# A minibinder for an IS630 family transposase

The starting design is a 73-residue minibinder: MIEIIREIENPKTKKPIPYRIYALSTDPRVRIKAGSSESRERQFEEIVREFIEIVLAKFPSLEEEDLELVFPR

Its target is an IS630 family transposase from Bacteroidota, or possibly one domain of it: MLQTPLCFETVNLYFQDESRFGLFTRNGKALTALGVKPICAFHQVFKSLYLFGAFSPVNGDSFLLEMPFCNADSFQLYLDEFSKQNPNEFKIIVLDNGAFHKAKALKIPDNIAFIFLPPYSPELNPAENMWARFKRSFTNKLFKTLDEVSDFIGEFTKKLTPQSIQTTCAFEYAVSGINWTK

In silico complex, binder last:
């Protein structure tokens, strides 16, 4: 017996991926924060933010979550939050074959199904093009803290439009054989 | 684009971890409507099969076994 209603009003297709952003993303050659050098004994680990993102080539719908961890628990949180966005939409998510995406403890929400890409096939995931856009926007930017990185991610993300996302995800091959207007 | 800030407890430190959500949700009228007269499993299988056919046509070195499908329980 199904635990939730399976009366979905719409269906959508998303490409999903994660990207890491840190103080040394693209500007890692510049230890430029106020002339203060990192103290290697106390700051040996670069801190990072991770952006989970799903982007629809169909209509430009997107769902992103920024968090300082990237693991099975973070992915579970991402799916739970994503499932609440347009809960009557069934979401087909295309993603890479990463270990935490396949974790045995993972509970896939009722409105989500996965299609796993083959191993080592980043060219099949156009979400990589979205990460390239984010990373290019960091060019010649200097950040002192992860809060500044987070704010910049937010500023860039808020400027995204459905058309911009559809274009960036470059998906003639993903949508040309499917009638998305039915 | 909607921004939402939430918190979750860090299981190791018991301190809150903030996380940010950014969501873009278009007009529902530009989405593929799910059919009401068919089994929901059959509807989703059709969409997935169409996607698989597109991928295999565009990437002839792939086989159907290279794509793994996982449905909700």
């Amino acid at each position: 017996m199904l635990q939730t209603p399976l009366c979905f009003e719409t269906v959508n297709l998303y490409f999903q991926d994660e990207s890491r952003f840190g103080l040394f993303t693209r500007n890692g050659k510049a230890l430029t924060a106020l002339g203060v050098k990192p103290i290697c004994a106390f700051h040996q680990v670069f801190k990072s933010l991770y952006l989970f993102g799903a982007f629809s080539p169909v209509n430009g719908d997107s769902f992103l979550l920024e968090m300082p961890f990237c693991n099975a628990d973070s992915f579970q949180l991402y799916l739970d939050e994503f499932s609440k966005q347009n809960p009557n939409e069934f979401k087909i998510i295309v993603l890479d074959n990463g270990a935490f995406h396949k974790a045995k403890a993972l509970k896939i929400p009722d409105n989500i199904a996965f299609i796993f890409l083959p191993p080592y096939s980043p060219e099949l995931n156009p979400a990589e093009n979205m990460w390239a856009r984010f990373k290019r926007s960091f060019t010649n930017k200097l950040f002192k803290t992860l809060d500044e990185v987070s704010d910049f991610i937010g500023e860039f993300t808020k400027k995204l439009t459905p058309q911009s996302i559809q274009t960036t995800c470059a998906f003639e091959y993903a949508v040309s054989g499917i009638n998305w207007t039915k | 684009m909607i921004e939402i800030i939430r918190e979750i407890e860090n299981p190791k430190t018991k301190k809150p971890i903030p996380y940010r959500i950014y969501a873009l949700s278009t007009d529902p009228r530009v989405r593929i409507k799910a059919g009401s007269s068919e089994s929901r499993e059959r509807q989703f299988e059709e969409i997935v099969r169409e996607f698989i056919e597109i991928v295999l046509a565009k990437f002839p070195s792939l086989e159907e076994e290279d794509l793994e499908l996982v449905f909700p329980r």

The binder's second strand pairs with the target backbone at Ser62, Leu64 and Glu66, and its third strand pairs at Phe114 and Phe116. The intervening helix lies across a nonpolar target surface that includes Val11, Leu13 and Ile92.

All structures and binding effects here are computed and would need experiments to confirm them. Each design makes changes to the parent, the best binder up to that point.

## 1. Lys58→Leu

Binder Lys58, at the end of the helix, rests against target Tyr173. Predicted affinity with leucine shows a large improvement over the parent, and the change is kept. Leu58 meets target Phe15, while binder Phe51 shifts toward target Val11 and Ile92. This aromatic patch probably suits a nonpolar side chain better than a charged one.

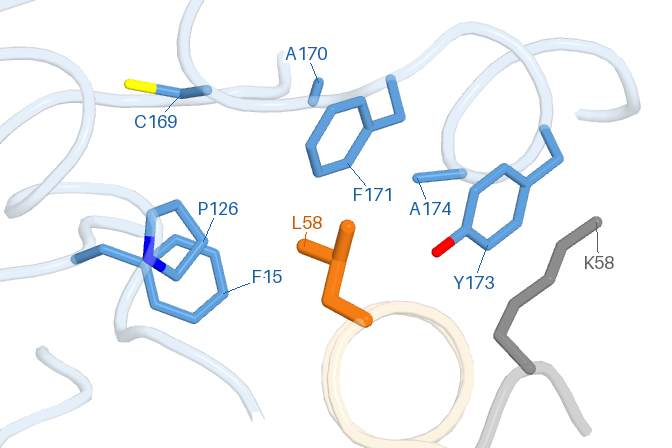
Lys58→Leu near target Phe15 and Tyr173, with the old binder overlaid on the new pose (old side chain gray, new orange, target blue). Each close-up shows one of several predicted models, with close polar atoms joined by dashes; the text counts only contacts that most of the models share.

## 2. Lys15→Arg + Ile17→Phe

In the second strand, binder Lys15 touches target Gln44, and Ile17 lies against target Met67, Pro68 and Phe69. The computed effect is strongly unfavorable for binding, so the parent stays. Arg15 finds no lasting partner, and Phe17 retains only Pro68. The ring may fit poorly where isoleucine sat, though either change could be responsible.

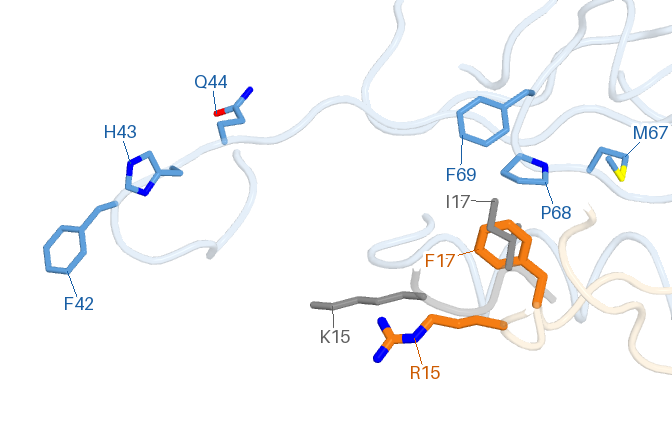
Lys15→Arg + Ile17→Phe with target Gln44, Met67, Pro68 and Phe69.

## 3. Glu50→Gln + Leu58→Gln

On the binder helix, Glu50 has no regular contact, while Leu58 touches target Phe15. If both glutamines are introduced, the predicted verdict is impaired binding, and they are dropped. Gln50 grazes target Ile178, and Gln58 meets target Phe171. A polar amide among aromatic rings is a plausible cost, but it is not tested alone.

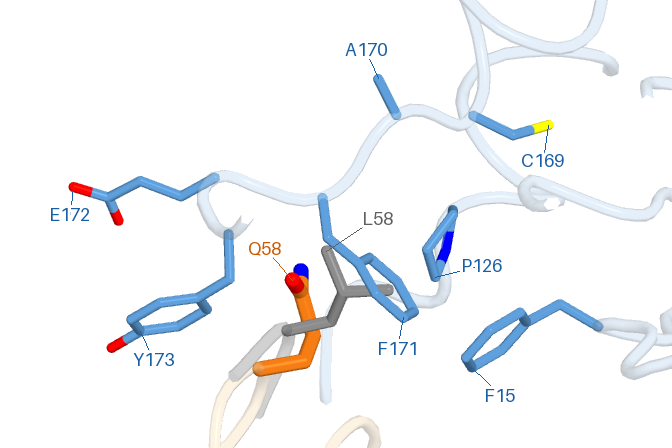
Leu58→Gln with target Phe15, Phe171 and Tyr173.

## 4. Val30→Thr + Ser37→Glu

The binder is altered at loop residue Val30, which brushes target Asn59 and Trp180, and at helix residue Ser37, which has no stable partner. Its modelled grip tightens, and this design becomes the parent. Thr30 hydrogen-bonds to target Asn59, while Glu37 makes no lasting contact. The added hydroxyl may help, although its share cannot be separated from the glutamate's.

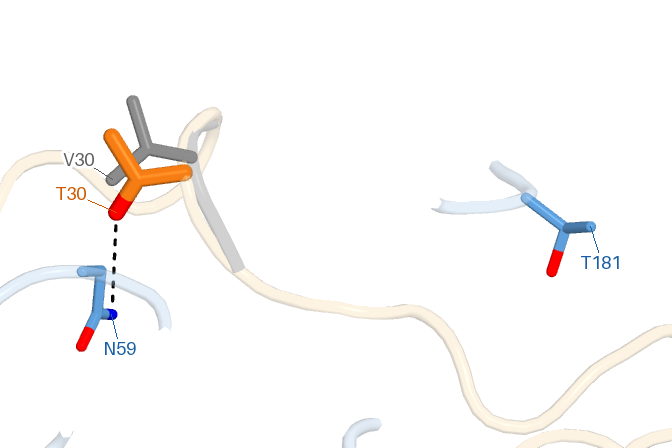
Val30→Thr with target Asn59 and Thr181.

## 5. Glu41→Asp + Leu62→Lys

Binder Glu41, on the helix, just reaches target Met1, and Leu62, in the following loop, rests on target Pro118. Predicted affinity declines steeply from the parent, which is retained. Neither new side chain holds a target contact. Trading a nonpolar contact for a charge may hurt, as may aspartate's weaker tendency to form helices.

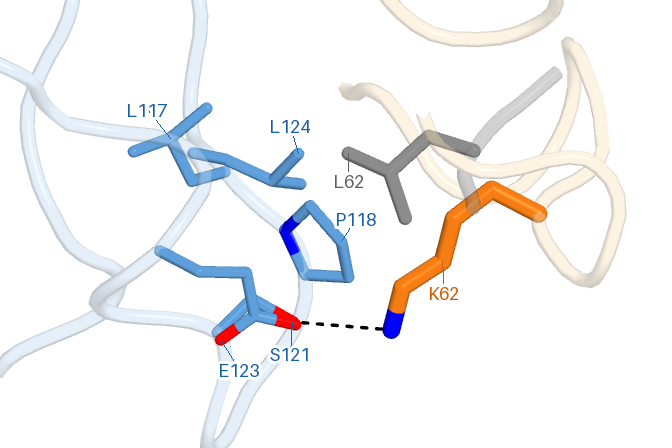
Leu62→Lys with target Leu117, Pro118 and Leu124.

## 6. Ile8→Val + Glu68→Leu

Ile8, in the binder's first strand, touches target Leu77. Glu68, in its third, pairs with target Phe116 and forms a salt bridge to target Lys102. The modelled effect is very unfavorable for binding, and neither change is kept. Val8 still reaches Leu77 and Leu68 still pairs with Phe116, but the salt bridge disappears. That loss or valine's shorter reach could contribute.

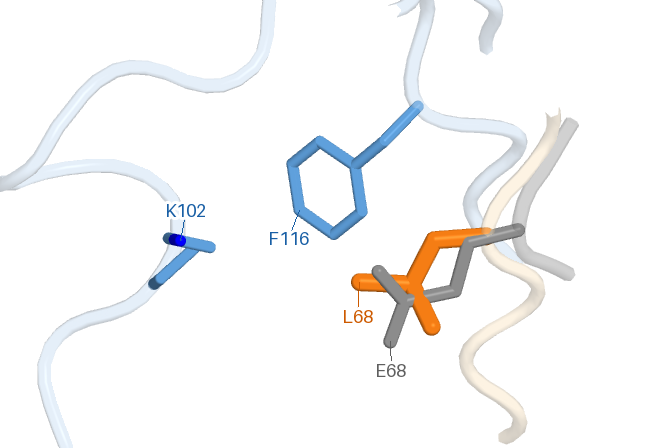
Glu68→Leu with target Lys102 and Phe116.

## 7. Phe59→Leu

Just past the helix, binder Phe59 nestles among target Phe15, Leu117 and the loop from Glu123 to Pro126. If leucine is introduced, binding is expected to suffer, so phenylalanine stays. Leu59 touches only Pro126. Being nonpolar is apparently not enough here, and the broad ring probably fills space that leucine cannot.

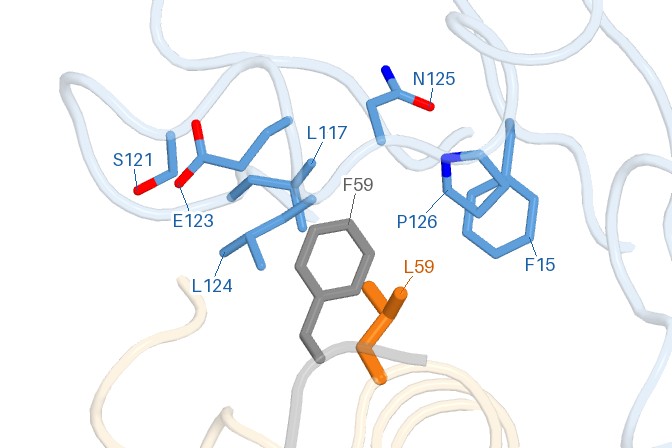
Phe59→Leu with target Phe15, Leu117, Leu124 and Pro126.

## 8. Tyr19→Trp + Glu50→Met

Binder Tyr19, in the second strand, lies against target Leu65, Met67 and Leu77 and hydrogen-bonds to target Glu81. Binder Glu50 skims target Ile178 through Trp180. These changes loosen the predicted grip and are discarded. Met50 settles against Ile178 and Trp180, but Trp19 loses Leu77 and Glu81. Tyrosine's size and hydroxyl likely suit this site better, though Met50 may share the cost.

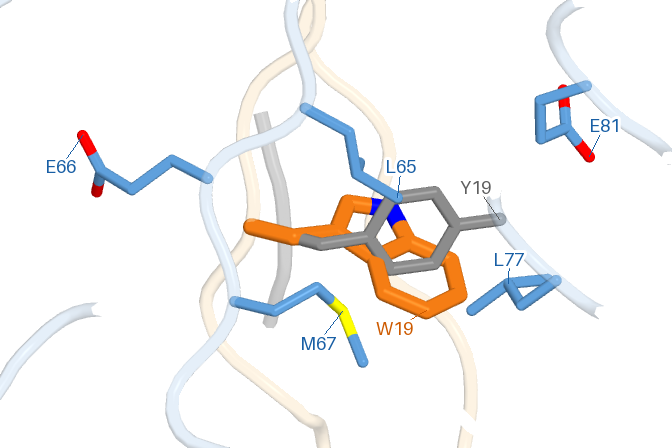
Tyr19→Trp with target Leu65, Met67, Leu77 and Glu81.

## 9. Ala34→Trp + Arg40→Trp

Binder loop residue Ala34 pairs its backbone with target Glu9, and helix residue Arg40 touches target Leu6 and hydrogen-bonds to its backbone. Computed affinity shows little departure from the parent, which stays. Trp34 contacts target Glu9, Val11 and the Phe8 backbone, while Trp40 contacts target Thr4 and Leu6. The new contacts may simply offset the lost hydrogen bonds.

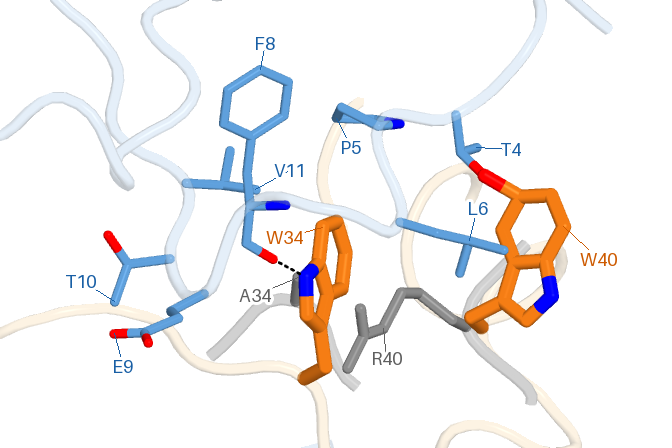
Ala34→Trp + Arg40→Trp with target Thr4, Leu6, Phe8, Glu9 and Val11.

## 10. Leu58→Ile

In the present parent, binder Leu58 contacts target Phe15, Pro126, Phe171 and Ala174. The predicted effect is roughly neutral for binding, and leucine remains. Ile58 keeps only Phe15 and Pro126, suggesting that nonpolar character matters more here than exact shape.

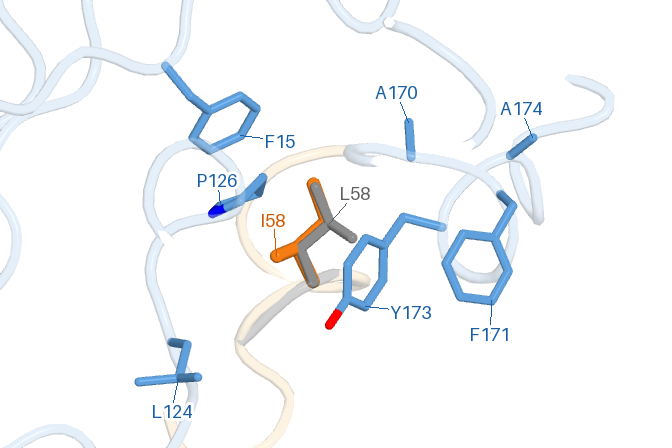
Leu58→Ile with target Phe15, Pro126, Phe171 and Ala174.

## 11. Arg40→Met + Leu69→Ile

Binder Arg40 hydrogen-bonds to the backbone of target Leu6, and Leu69, in the third strand, leans on target Ile115. If both changes are made, the computed verdict is severely impaired binding, so the parent stands. Met40 touches target Leu6 and Phe8 without that bond, and Ile69 only grazes target Phe114 and Ile115. Design 9 tolerates losing the bond, so poorer packing at binder position 69 is a possible, unproven cause.

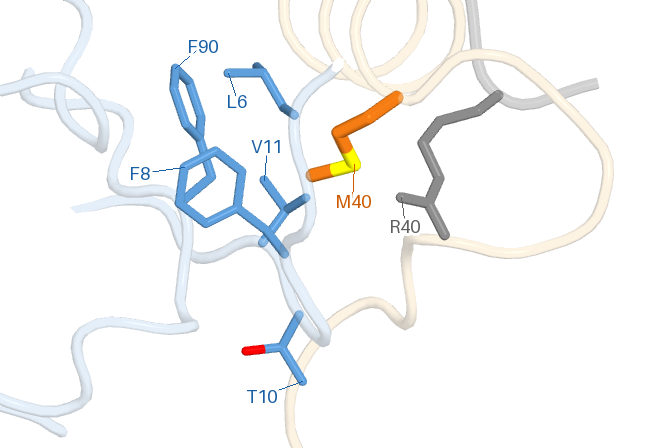
Arg40→Met near target Leu6 and Phe8, with the old binder overlaid on the new pose.

## 12. Glu41→Arg

The binder's charge is reversed at Glu41, which has only a glancing contact with target Met1. Its modelled grip loosens, and the change is dropped. Arg41 has no regular partner, and binder Phe59 loses touch with target Phe15. The local contacts do not explain the decline.

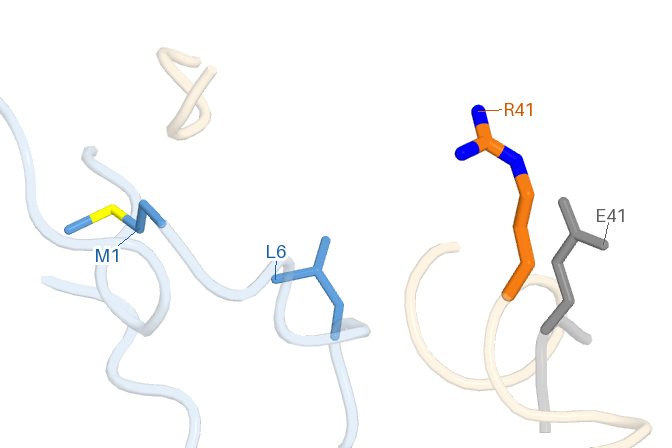
Glu41→Arg with target Met1 and Leu6.

## 13. Glu53→Tyr

Binder Glu53 sits on the helix without a lasting target contact. Predicted affinity with tyrosine stays about level with the parent, which is retained. Tyr53 also finds no partner, so the ring probably adds little to the interface.

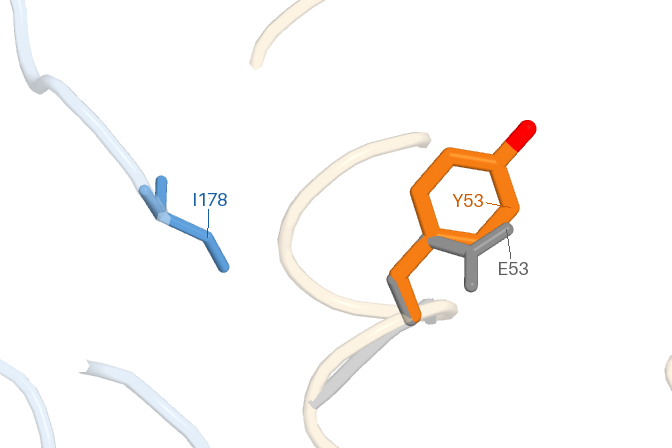
Glu53→Tyr with target Ile178.

## 14. Pro28→Asp + Phe51→His

Binder loop residue Pro28 has no stable contact, whereas helix residue Phe51 lies among target Val11, Asn12, Leu13, Val58, Ile92 and Trp180. The computed effect is favorable for binding, and this design becomes the parent.

His51 retains Asn12, Leu13 and Ile92, and the Asp28 backbone hydrogen-bonds to target Asn59. The loop's contacts rearrange: binder Thr30 gives up Asn59, while binder Arg29 gains salt bridges to target Asp61 and Glu89. Removing proline frees a backbone NH and may permit this arrangement, but neither change is tested alone.

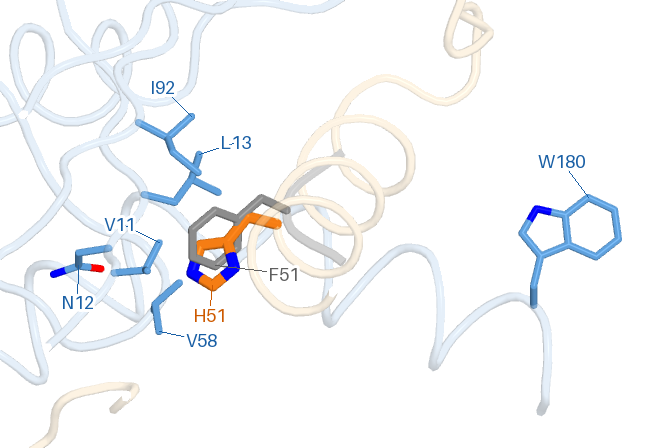
Phe51→His with target Val11, Asn12, Leu13 and Ile92.

## 15. Glu68→Trp + Arg73→Gln

Binder Glu68 engages target Lys102 and Phe116, and the terminal Arg73 brushes target Met1. If this pair is introduced, essentially no change in binding is expected, and the parent stays. Trp68 keeps the backbone pairing and lies against Lys102 and Phe116, while Gln73 skims target Asp110. The salt bridge thus seems replaceable, perhaps because tryptophan reaches the lysine where the leucine of design 6 does not.

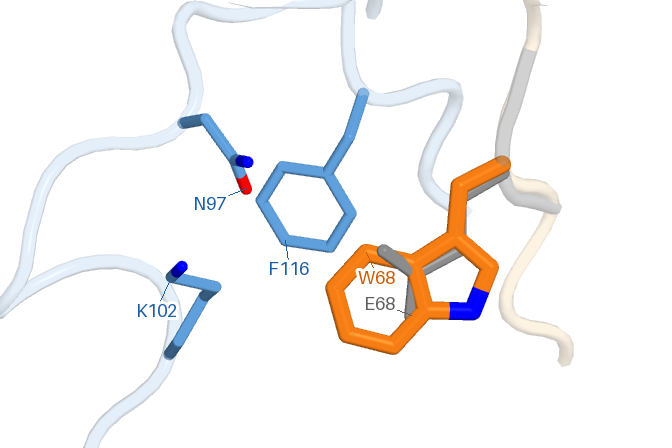
Glu68→Trp with target Asn97, Lys102 and Phe116.

## 16. Arg49→Gln + Leu58→Phe

The binder helix is altered at Arg49, which has no regular partner, and Leu58, now against target Phe15 and Tyr173. Its predicted grip remains much as it was, and neither change is kept. Gln49 stays unengaged, while Phe58 adds contacts including target Pro57, Pro126 and Trp180. Binder Phe59 loses target Phe15, so the neighboring rings may compete for space.

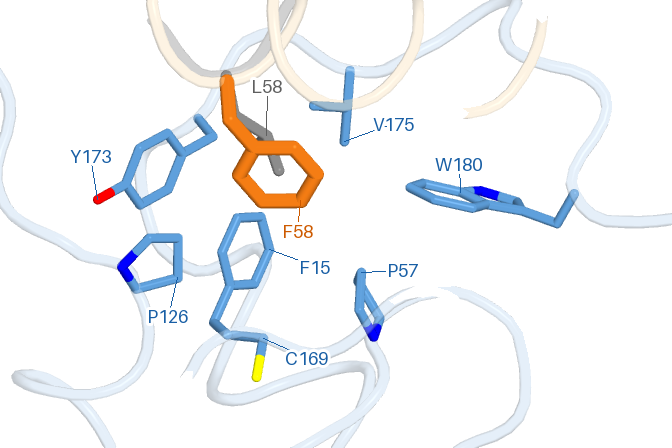
Leu58→Phe with target Phe15, Pro57, Pro126, Tyr173 and Trp180.

## 17. Arg29→Glu + Glu37→Gln

Binder Arg29 touches target Thr10 and bridges to target Asp61 and Glu89, while binder Glu37 now rests on target Leu6. Modelled affinity falls far below that of the parent, which stays. Both new residues lose these contacts, and the loop's backbone bonds to target Glu9, Val11 and Asn59 disappear, although binder Arg31 takes over the salt bridges. Repulsion from the acidic pair plausibly displaces the loop, but Gln37 may also contribute.

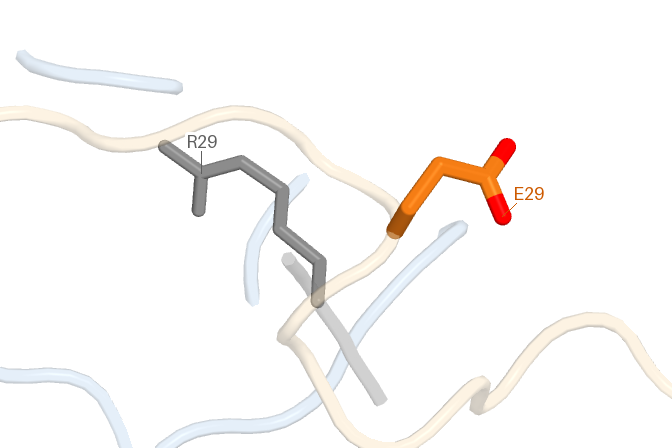
Arg29→Glu, with the old binder overlaid on the new pose and no target residue near enough to draw.

## 18. Pro60→Lys + Leu69→Val

Binder loop residue Pro60 touches target Glu123, and Leu69 now only brushes target Phe114 and Ile115. The predicted effect is about neutral for binding, so the parent remains. The Lys60 backbone hydrogen-bonds to Glu123, and Val69 rests on Ile115. Valine branches as isoleucine does, so branching alone is unlikely to explain design 11.

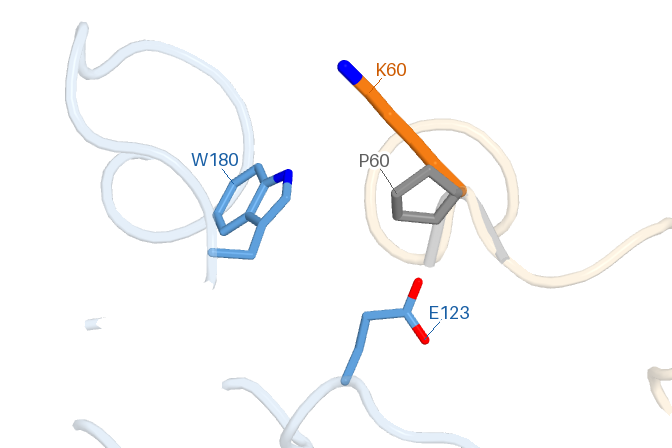
Pro60→Lys with target Glu123 and Trp180.

## The resulting binder

Design 14 is the best overall and is predicted to bind far better than the start. It carries Pro28→Asp + Val30→Thr + Ser37→Glu + Phe51→His + Lys58→Leu.

Its sequence is: MIEIIREIENPKTKKPIPYRIYALSTDDRTRIKAGSEESRERQFEEIVREHIEIVLALFPSLEEEDLELVFPR

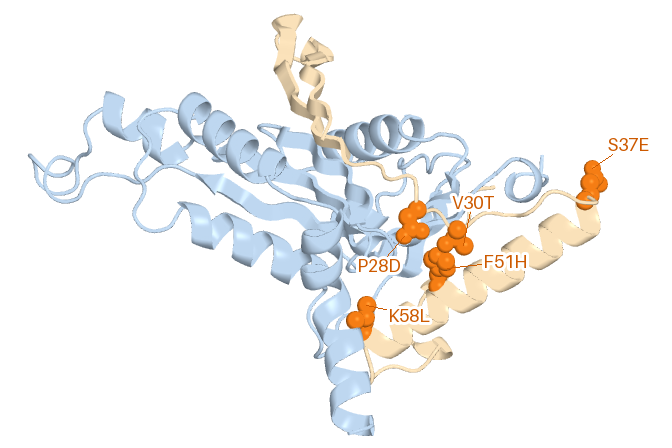
The final complex, with the target pale blue, the binder pale orange and side chains that differ from the start as orange spheres.

## What this target wants

The predictions favor nonpolar side chains around target Phe15. Leucine at binder position 58 gives the clearest gain, with isoleucine and phenylalanine apparently comparable. Position 59 prefers an aromatic ring to leucine. Position 51 accepts histidine despite its largely nonpolar surroundings.

The favored models also keep both strand pairings, supported by binder Ile17 near target Pro68 and binder Tyr19 bonded to target Glu81. Glutamate or tryptophan at binder position 68 can engage target Lys102. The loop before the helix does best in the predictions with polar residues: Asp28 and Thr30 making backbone hydrogen bonds, and a positive Arg29 facing target Asp61 and Glu89.

The predictions disfavor lysine at binder position 58, leucine at 59 and arginine at 41. Paired changes argue more tentatively against glutamine at 58, bulkier residues at 17 and 19, an acid at 29 and lysine at 62. Extra aromatic bulk at 34, 40 or 53 brings no computed benefit.